# Designing a minibinder against an Oxynema NUDIX protein

The target is a NUDIX domain-containing protein from Oxynema, possibly just one domain of it. The site combines an acidic loop and helix with a neighbouring leucine-rich stretch.

Target sequence: MNSPQNPASAFPTDPRRREVAIAILQAGDRYLLQLRDNIPGIVYPGYWGLFGGHLEAGESPDEAIARELVEEIGYSPPKLVKFGAFEAPTVVRHVYHGELDVPLDRLQLLEGWDMGLWSAPQIRQGDRYSEKAGEIRPLGRPHQQILLAFIDRHP

Starting 88-residue minibinder: MEEREKRARLAERIFNLTDEQRKYNFRANLNLILRKIRRYRSGKIDPESFLARVFRAIRMMLLLYSAYIFKKKGIPSSLFVSFVRFFF

In silico complex, binder last:
């Protein structure tokens, strides 16, 4: 929590909800998702989801998503376009879209358990096998809903 | 979660990259620093928060460079991982 000695001038966003930036990374008709580590104390442990994470103090959503992508896969698409802000009672999710302009084998999973390209039918189904986990793992429902909102608007 | 375990996994992943992948990641972190400088000059980030973010990117760049050097010298990944656990 930030120290609010000058809350009106220093904090342009509502501090009551946590803020995250996440990216829909598209390669052709498929979408790159991350399998989150299955460890206690993180949100949605062991679930598939979109790359991204929390905004840090004073960080804009644009800055956060670029930082998270470099930290998680060592790469940020040159063009990330804001898709929207998806609000829930405890979180605001700033959602970006970018096309992958490199082959998947040039990406490096630096954070997380696994990653993979998902088709739209797989996203609708809401789970997929992970070779690293050795089992089928679920897609987190808020991220599934965001992905389907994007896909349905861009048939 | 043990921070040393996460660093060890990261070190192993970085060591196993190709030279081109490490070079690309090094440049990506440099670009993050440049973007943070521009944002700092126009934003509301205090100097301590700005420096912490820049230092995180610099730490990653040093890690990538160290992996490159260790690999060039034929040092096995287990020693590189131990080096990272002890010094980073």
């Amino acid at each position: 929590m930030n120290s609010p000695q000058n809350p009106a001038s220093a904090f342009p966003t509502d501090p009551r909800r946590r803020e995250v930036a996440i990216a829909i990374l598209q390669a052709g008709d498929r979408y790159l998702l991350q399998l989150r580590d299955n460890i206690p104390g993180i949100v949605y442990p062991g679930y598939w989801g979109l790359f991204g994470g929390h905004l840090e103090a004073g960080e804009s959503p644009d800055e956060a998503i670029a930082r998270e992508l470099v930290e998680e896969i060592g790469y940020s698409p040159p063009k990330l376009v804001k898709f929207g802000a998806f609000e829930a009672p405890t979180v605001v999710r700033h959602v970006y879209h970018g096309e992958l302009d490199v082959p998947l084998d040039r990406l490096q999973l630096l954070e997380g358990w696994d990653m993979g390209l998902w088709s739209a039918p797989q996203i609708r189904q809401g789970d997929r096998y992970s070779e690293k986990a050795g089992e089928i793992r679920p897609l987190g429902r808020p991220h599934q809903q965001i992905l389907l909102a994007f896909i349905d608007r861009h048939p | 979660m043990e921070e040393r375990e996460k660093r060890a996994r990261l070190a192993e992943r970085i060591f196993n990259l190709t030279d081109e992948q490490r070079k690309y990641n090094f440049r990506a972190n440099l670009n993050l620093i440049l973007r943070k400088i521009r944002r700092y000059r126009s934003g509301k980030i205090d100097p301590e928060s700005f420096l912490a973010r820049v230092f995180r990117a610099i730490r990653m760049m040093l890690l990538l460079y160290s992996a490159y050097i260790f690999k060039k010298k034929g040092i096995p990944s287990s020693l590189f991982v131990s080096f990272v656990r002890f010094f980073f």

Every structure and effect here is computed by structure prediction, not measured. Each variant is made from, and compared with, the baseline, meaning the best design so far.

## L10E/L32F/R56N

Does the L10E/L32F/R56N variant lose predicted affinity?

Result: Yes, a great deal, and it cannot be placed reliably on the target. In the baseline, binder Leu10 rests against target Leu110, binder Leu32 against target Arg67 and Val70, and binder Arg56 forms salt bridges with target Glu56 and Glu71. Disturbing any of these could be responsible.

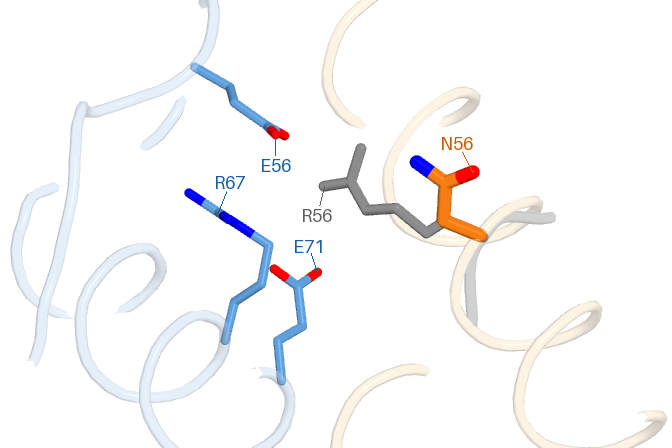
R56N laid onto the baseline pose, with the old side chain gray, the new one orange, and target Glu56, Arg67 and Glu71 blue. In every panel, a dashed line is a polar contact in that particular model; a bond that most other predictions lack is treated as absent in the text.

## R53H

Would R53H hurt the binder's modelled grip?

Result: No, it would improve it, and this becomes the baseline. In the binder's third helix, Arg53 pairs with target Glu56 and Glu63. Histidine gives up those salt bridges, lies against Glu56 and Glu59, and keeps the hydrogen bond to the target's Ala57 backbone. Fit may matter more than charge here.

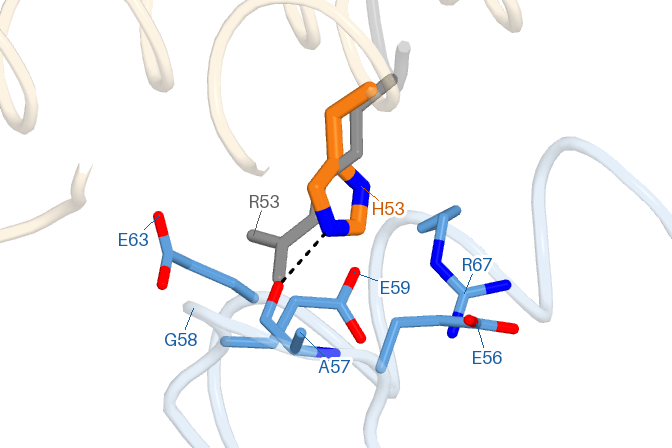
R53H with target Glu56, Ala57, Glu59 and Glu63.

## D46S

Does predicted binding rise after D46S?

Result: No, it falls steeply, leaving no dependable pose. Binder Asp46 sits in a loop with no consistent target contact, so contacts do not explain this. It may help shape the binder itself.

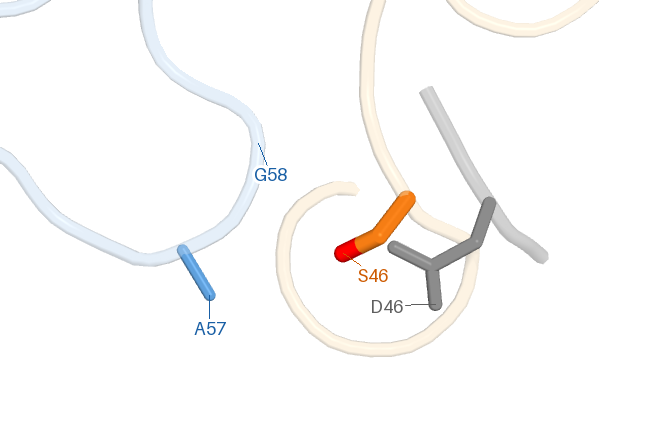
D46S overlaid on the baseline pose, near target Ala57 and Gly58.

## H53S

Does H53S make the modelled binder stickier?

Result: No, less sticky. Binder Ser53 only grazes target Glu56, losing histidine's contact with Glu59 and its bond to the Ala57 backbone. Serine is probably too short to reach along this loop.

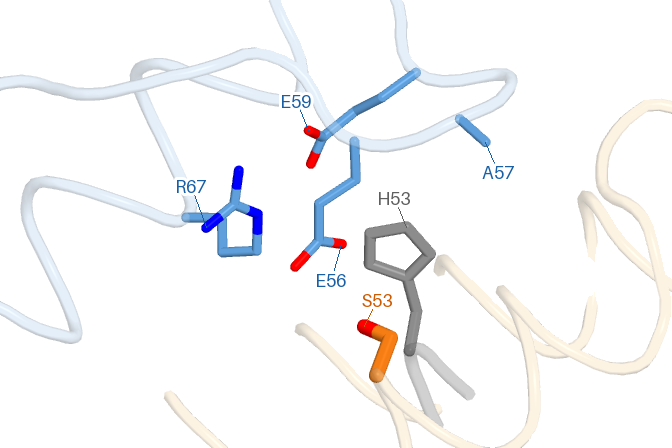
H53S with target Glu56, Ala57 and Glu59.

## E2D/L32F/K36L

With E2D/L32F/K36L, would the predicted complex be more or less stable?

Result: Much less stable. Binder position 2 is peripheral, and Phe32 meets the same target residues as leucine. Binder Leu36, however, cannot replace lysine's salt bridges to target Glu59 and Glu63. That is a plausible cause, though not an isolated one.

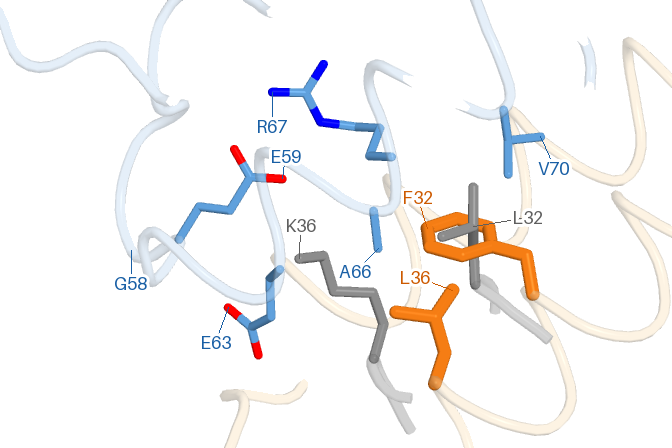
L32F and K36L with target Glu59, Glu63, Ala66, Arg67 and Val70.

## N29F

Is affinity expected to drop with N29F?

Result: Yes, it drops. In the binder's second helix, Asn29 merely brushes target Val70, whereas phenylalanine presses against Val70 and Glu71. Meanwhile, binder Gln21 loses its hydrogen bond to the target's Arg106 backbone. The ring may nudge the helix out of position.

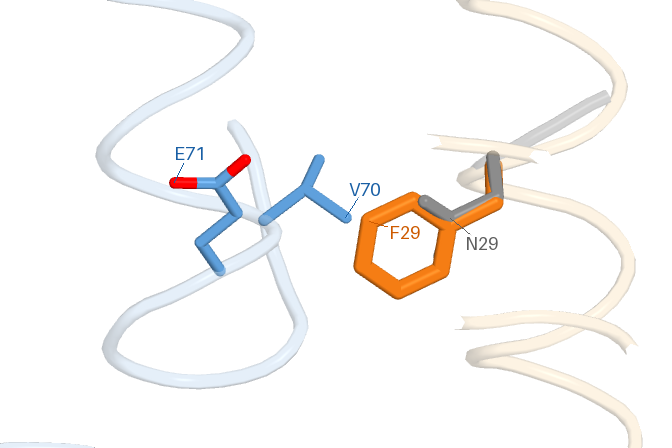
N29F with target Val70 and Glu71.

## R9S

Would R9S loosen the predicted grip?

Result: Yes, severely, and the binder's placement becomes uncertain. From the binder's first helix, Arg9 makes a salt bridge with target Asp37 and a hydrogen bond to the Gly112 backbone. Serine lacks both the charge and the reach.

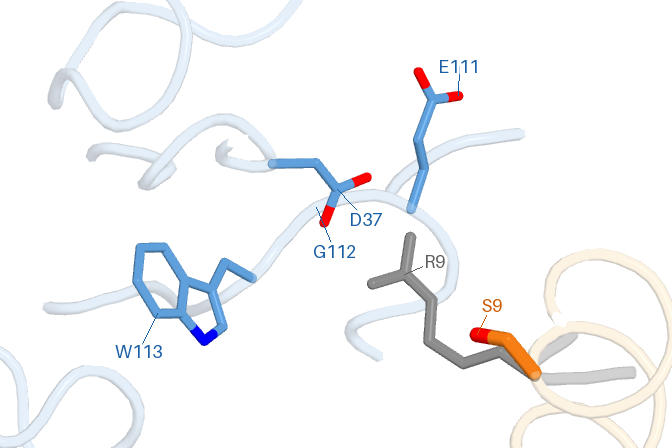
R9S overlaid on the baseline pose, near target Asp37 and Gly112.

## R13D

Does computed binding rise after R13D?

Result: No, it falls sharply, with no trustworthy pose. Binder Arg13 lies along target Leu109 and Leu110 and hydrogen-bonds to their backbone and that of Gly112. A short, negative aspartate cannot donate such bonds and is probably repelled by the carbonyl oxygens.

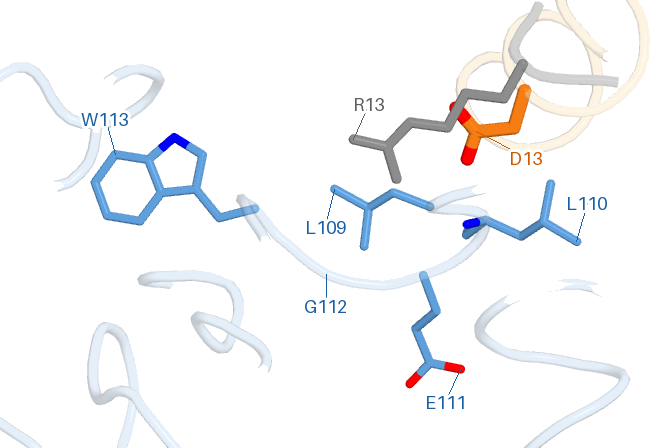
R13D overlaid on the baseline pose, near target Leu109, Leu110 and Gly112.

## A28T

Is A28T predicted to make the binder stickier?

Result: No, far less sticky. Binder residue 28 touches target Val70 either way, so the contacts leave this unexplained. Branched threonine may crowd a tight spot or suit the helix less well than alanine.

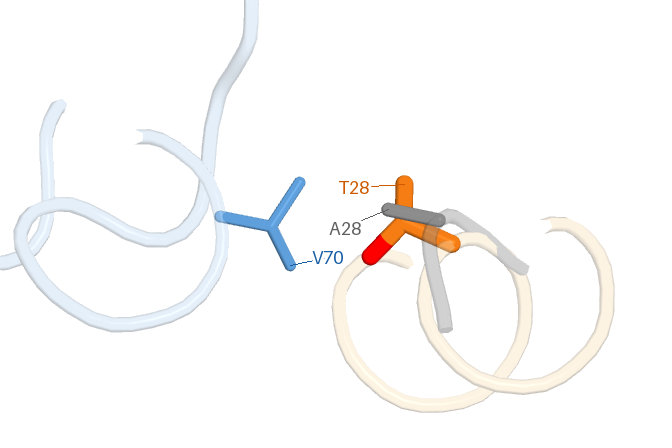
A28T with target Val70.

## R9F/A28L/L32Y

Would R9F/A28L/L32Y leave the modelled complex more or less stable?

Result: Much less stable, and no convincing pose emerges. The binder loses the arginine that pairs with target Asp37, while positions 28 and 32 both grow beside target Val70. Their separate effects cannot be untangled.

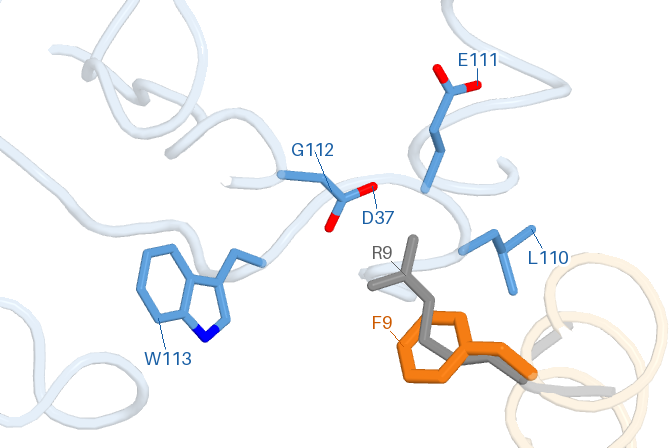
R9F overlaid on the baseline pose, near target Asp37, Leu110 and Gly112.

## Y24Q

Does the Y24Q variant lose computed affinity?

Result: No, it gains affinity and becomes the baseline, keeping R53H. In the binder's second helix, Tyr24 leans on target Tyr75. Glutamine instead hydrogen-bonds to the backbone and side chain of target Arg106, suggesting that a flexible polar group suits this spot better than a ring.

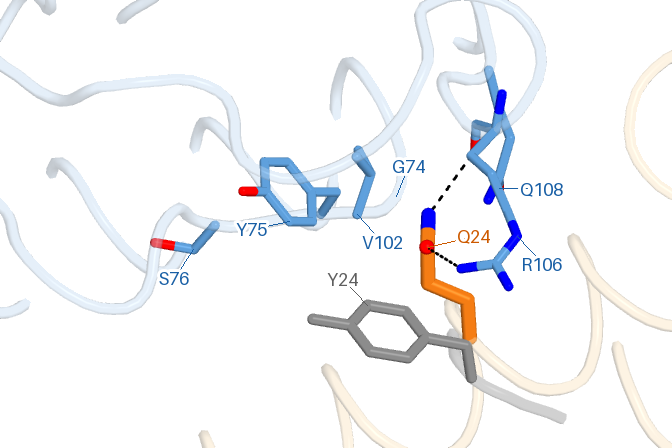
Y24Q with target Tyr75 and Arg106.

## R35P

Would R35P hurt the modelled grip?

Result: No, binding should hold about steady, and the baseline stays. Binder Arg35 only skims target Asp62, Glu63 and Ala66, and proline makes no lasting contact. Proline usually disrupts helices, but little appears to be lost here.

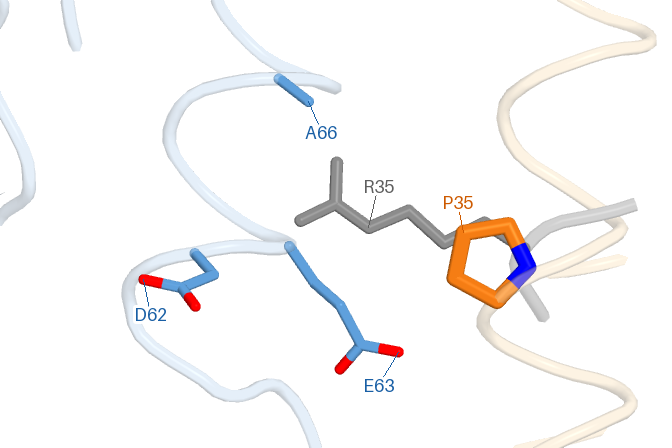
R35P with target Asp62, Glu63 and Ala66.

## R13M/Q21M/Q24N

Is binding predicted to rise after R13M/Q21M/Q24N?

Result: No, it falls a long way, and the pose becomes unreliable. Binder Arg13, Gln21 and Gln24 all hydrogen-bond to the target backbone between Asp105 and Gly112. Methionine side chains cannot donate those bonds, and asparagine may fall short, though no substitution is tested alone.

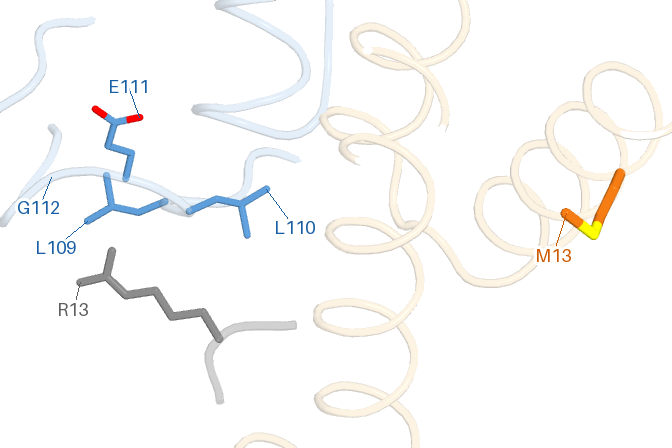
R13M overlaid on the baseline pose, near target Leu109, Leu110 and Gly112.

## R35Y/A52R/F86R

Does R35Y/A52R/F86R make the modelled binder stickier?

Result: Yes, stickier, and all three join the baseline. Binder Tyr35 settles against target Glu63 and Ala66, where arginine made only glancing contact. Unlike alanine, binder Arg52 reaches the target, forming a salt bridge with Glu56 and a hydrogen bond to the Ala57 backbone. Binder position 86 makes no steady contact either way. The gain belongs to the set.

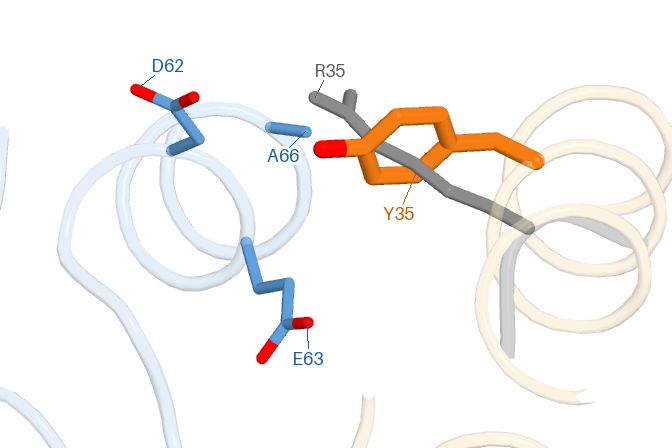
R35Y with target Asp62, Glu63 and Ala66.

## A28L/N29Q/R39Q

With A28L/N29Q/R39Q, is the complex expected to be more or less stable?

Result: Far less stable. Binder Leu28 extends to target Gly74 and Gln29 still just brushes target Val70, while binder Gln39 gives up arginine's salt bridge with target Glu63. Binder Gln24 and Leu32 also lose contacts. Crowding, lost charge or both could be responsible.

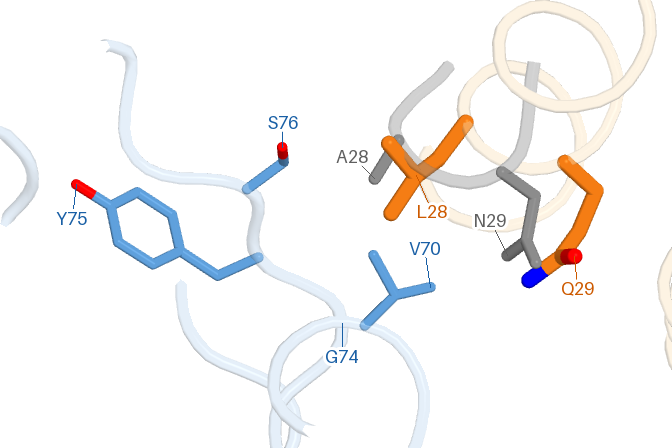
A28L and N29Q with target Val70 and Gly74.

## R9L/R39Y/S49N

Does R9L/R39Y/S49N cost predicted affinity?

Result: Yes, affinity is lost. Binder Tyr39 gains a hydrogen bond to target Ser60, and binder Asn49 adds contact with target Glu59. These apparently do not make up for the salt bridges that binder Arg9 and Arg39 made with target Asp37 and Glu63.

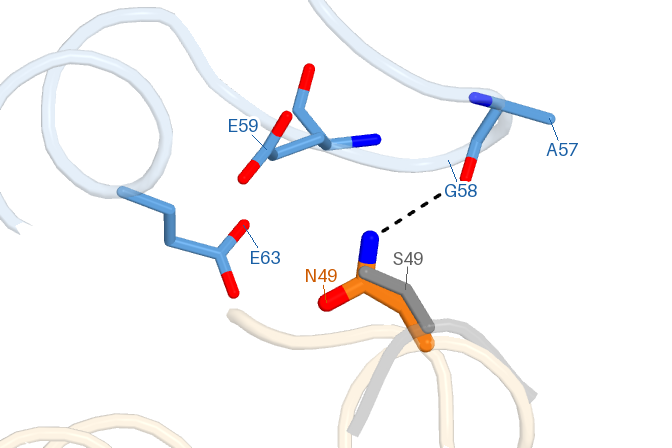
S49N with target Gly58 and Glu59.

## Q24E

Would Q24E weaken the computed grip?

Result: No, it should stay about the same, so Gln24 is kept. Binder Glu24 trades a hydrogen bond to the backbone of target Arg106 for a salt bridge with its side chain, seemingly an even exchange.

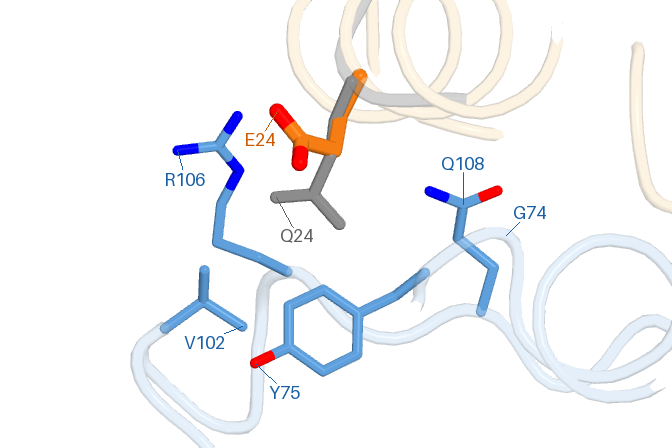
Q24E with target Tyr75 and Arg106.

## The overall best design

The best design carries Y24Q/R35Y/A52R/R53H/F86R. It is predicted to bind far better than the start, with a confidently modelled interface.

Final sequence: MEEREKRARLAERIFNLTDEQRKQNFRANLNLILYKIRRYRSGKIDPESFLRHVFRAIRMMLLLYSAYIFKKKGIPSSLFVSFVRRFF

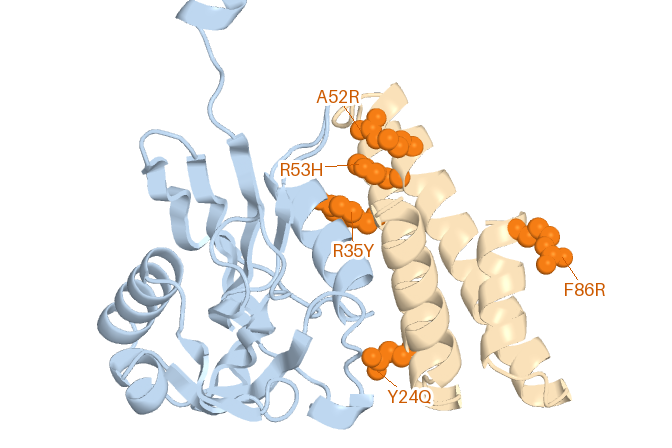
The final complex, with the target pale blue, the binder pale orange, and side chains that differ from the start as orange spheres.

## What this target wants

At the target's leucine-rich stretch, the predictions favor long hydrogen-bond donors. Binder Arg13 and Gln21 engage its backbone, and binder Arg9 pairs with nearby target Asp37. Binder Leu10 and Leu17 add packing, and position 24 takes glutamine or glutamate facing target Arg106.

Against target Val70, they favor small Ala28 and aliphatic Leu32 on the binder. Around the target's glutamates, the preferred design offers positive Lys36, Arg39, Arg52 and Arg56, with Tyr35 alongside, although these are supported only by modelled contacts and combined substitutions. At binder position 53, histidine is favored over arginine and serine.

The predictions argue against removing binder Arg9 or Arg13, enlarging Ala28, placing phenylalanine at position 29, or changing Asp46 to serine. Extra contacts alone do not ensure better predicted binding, and a residue without steady target contacts is not necessarily free to change.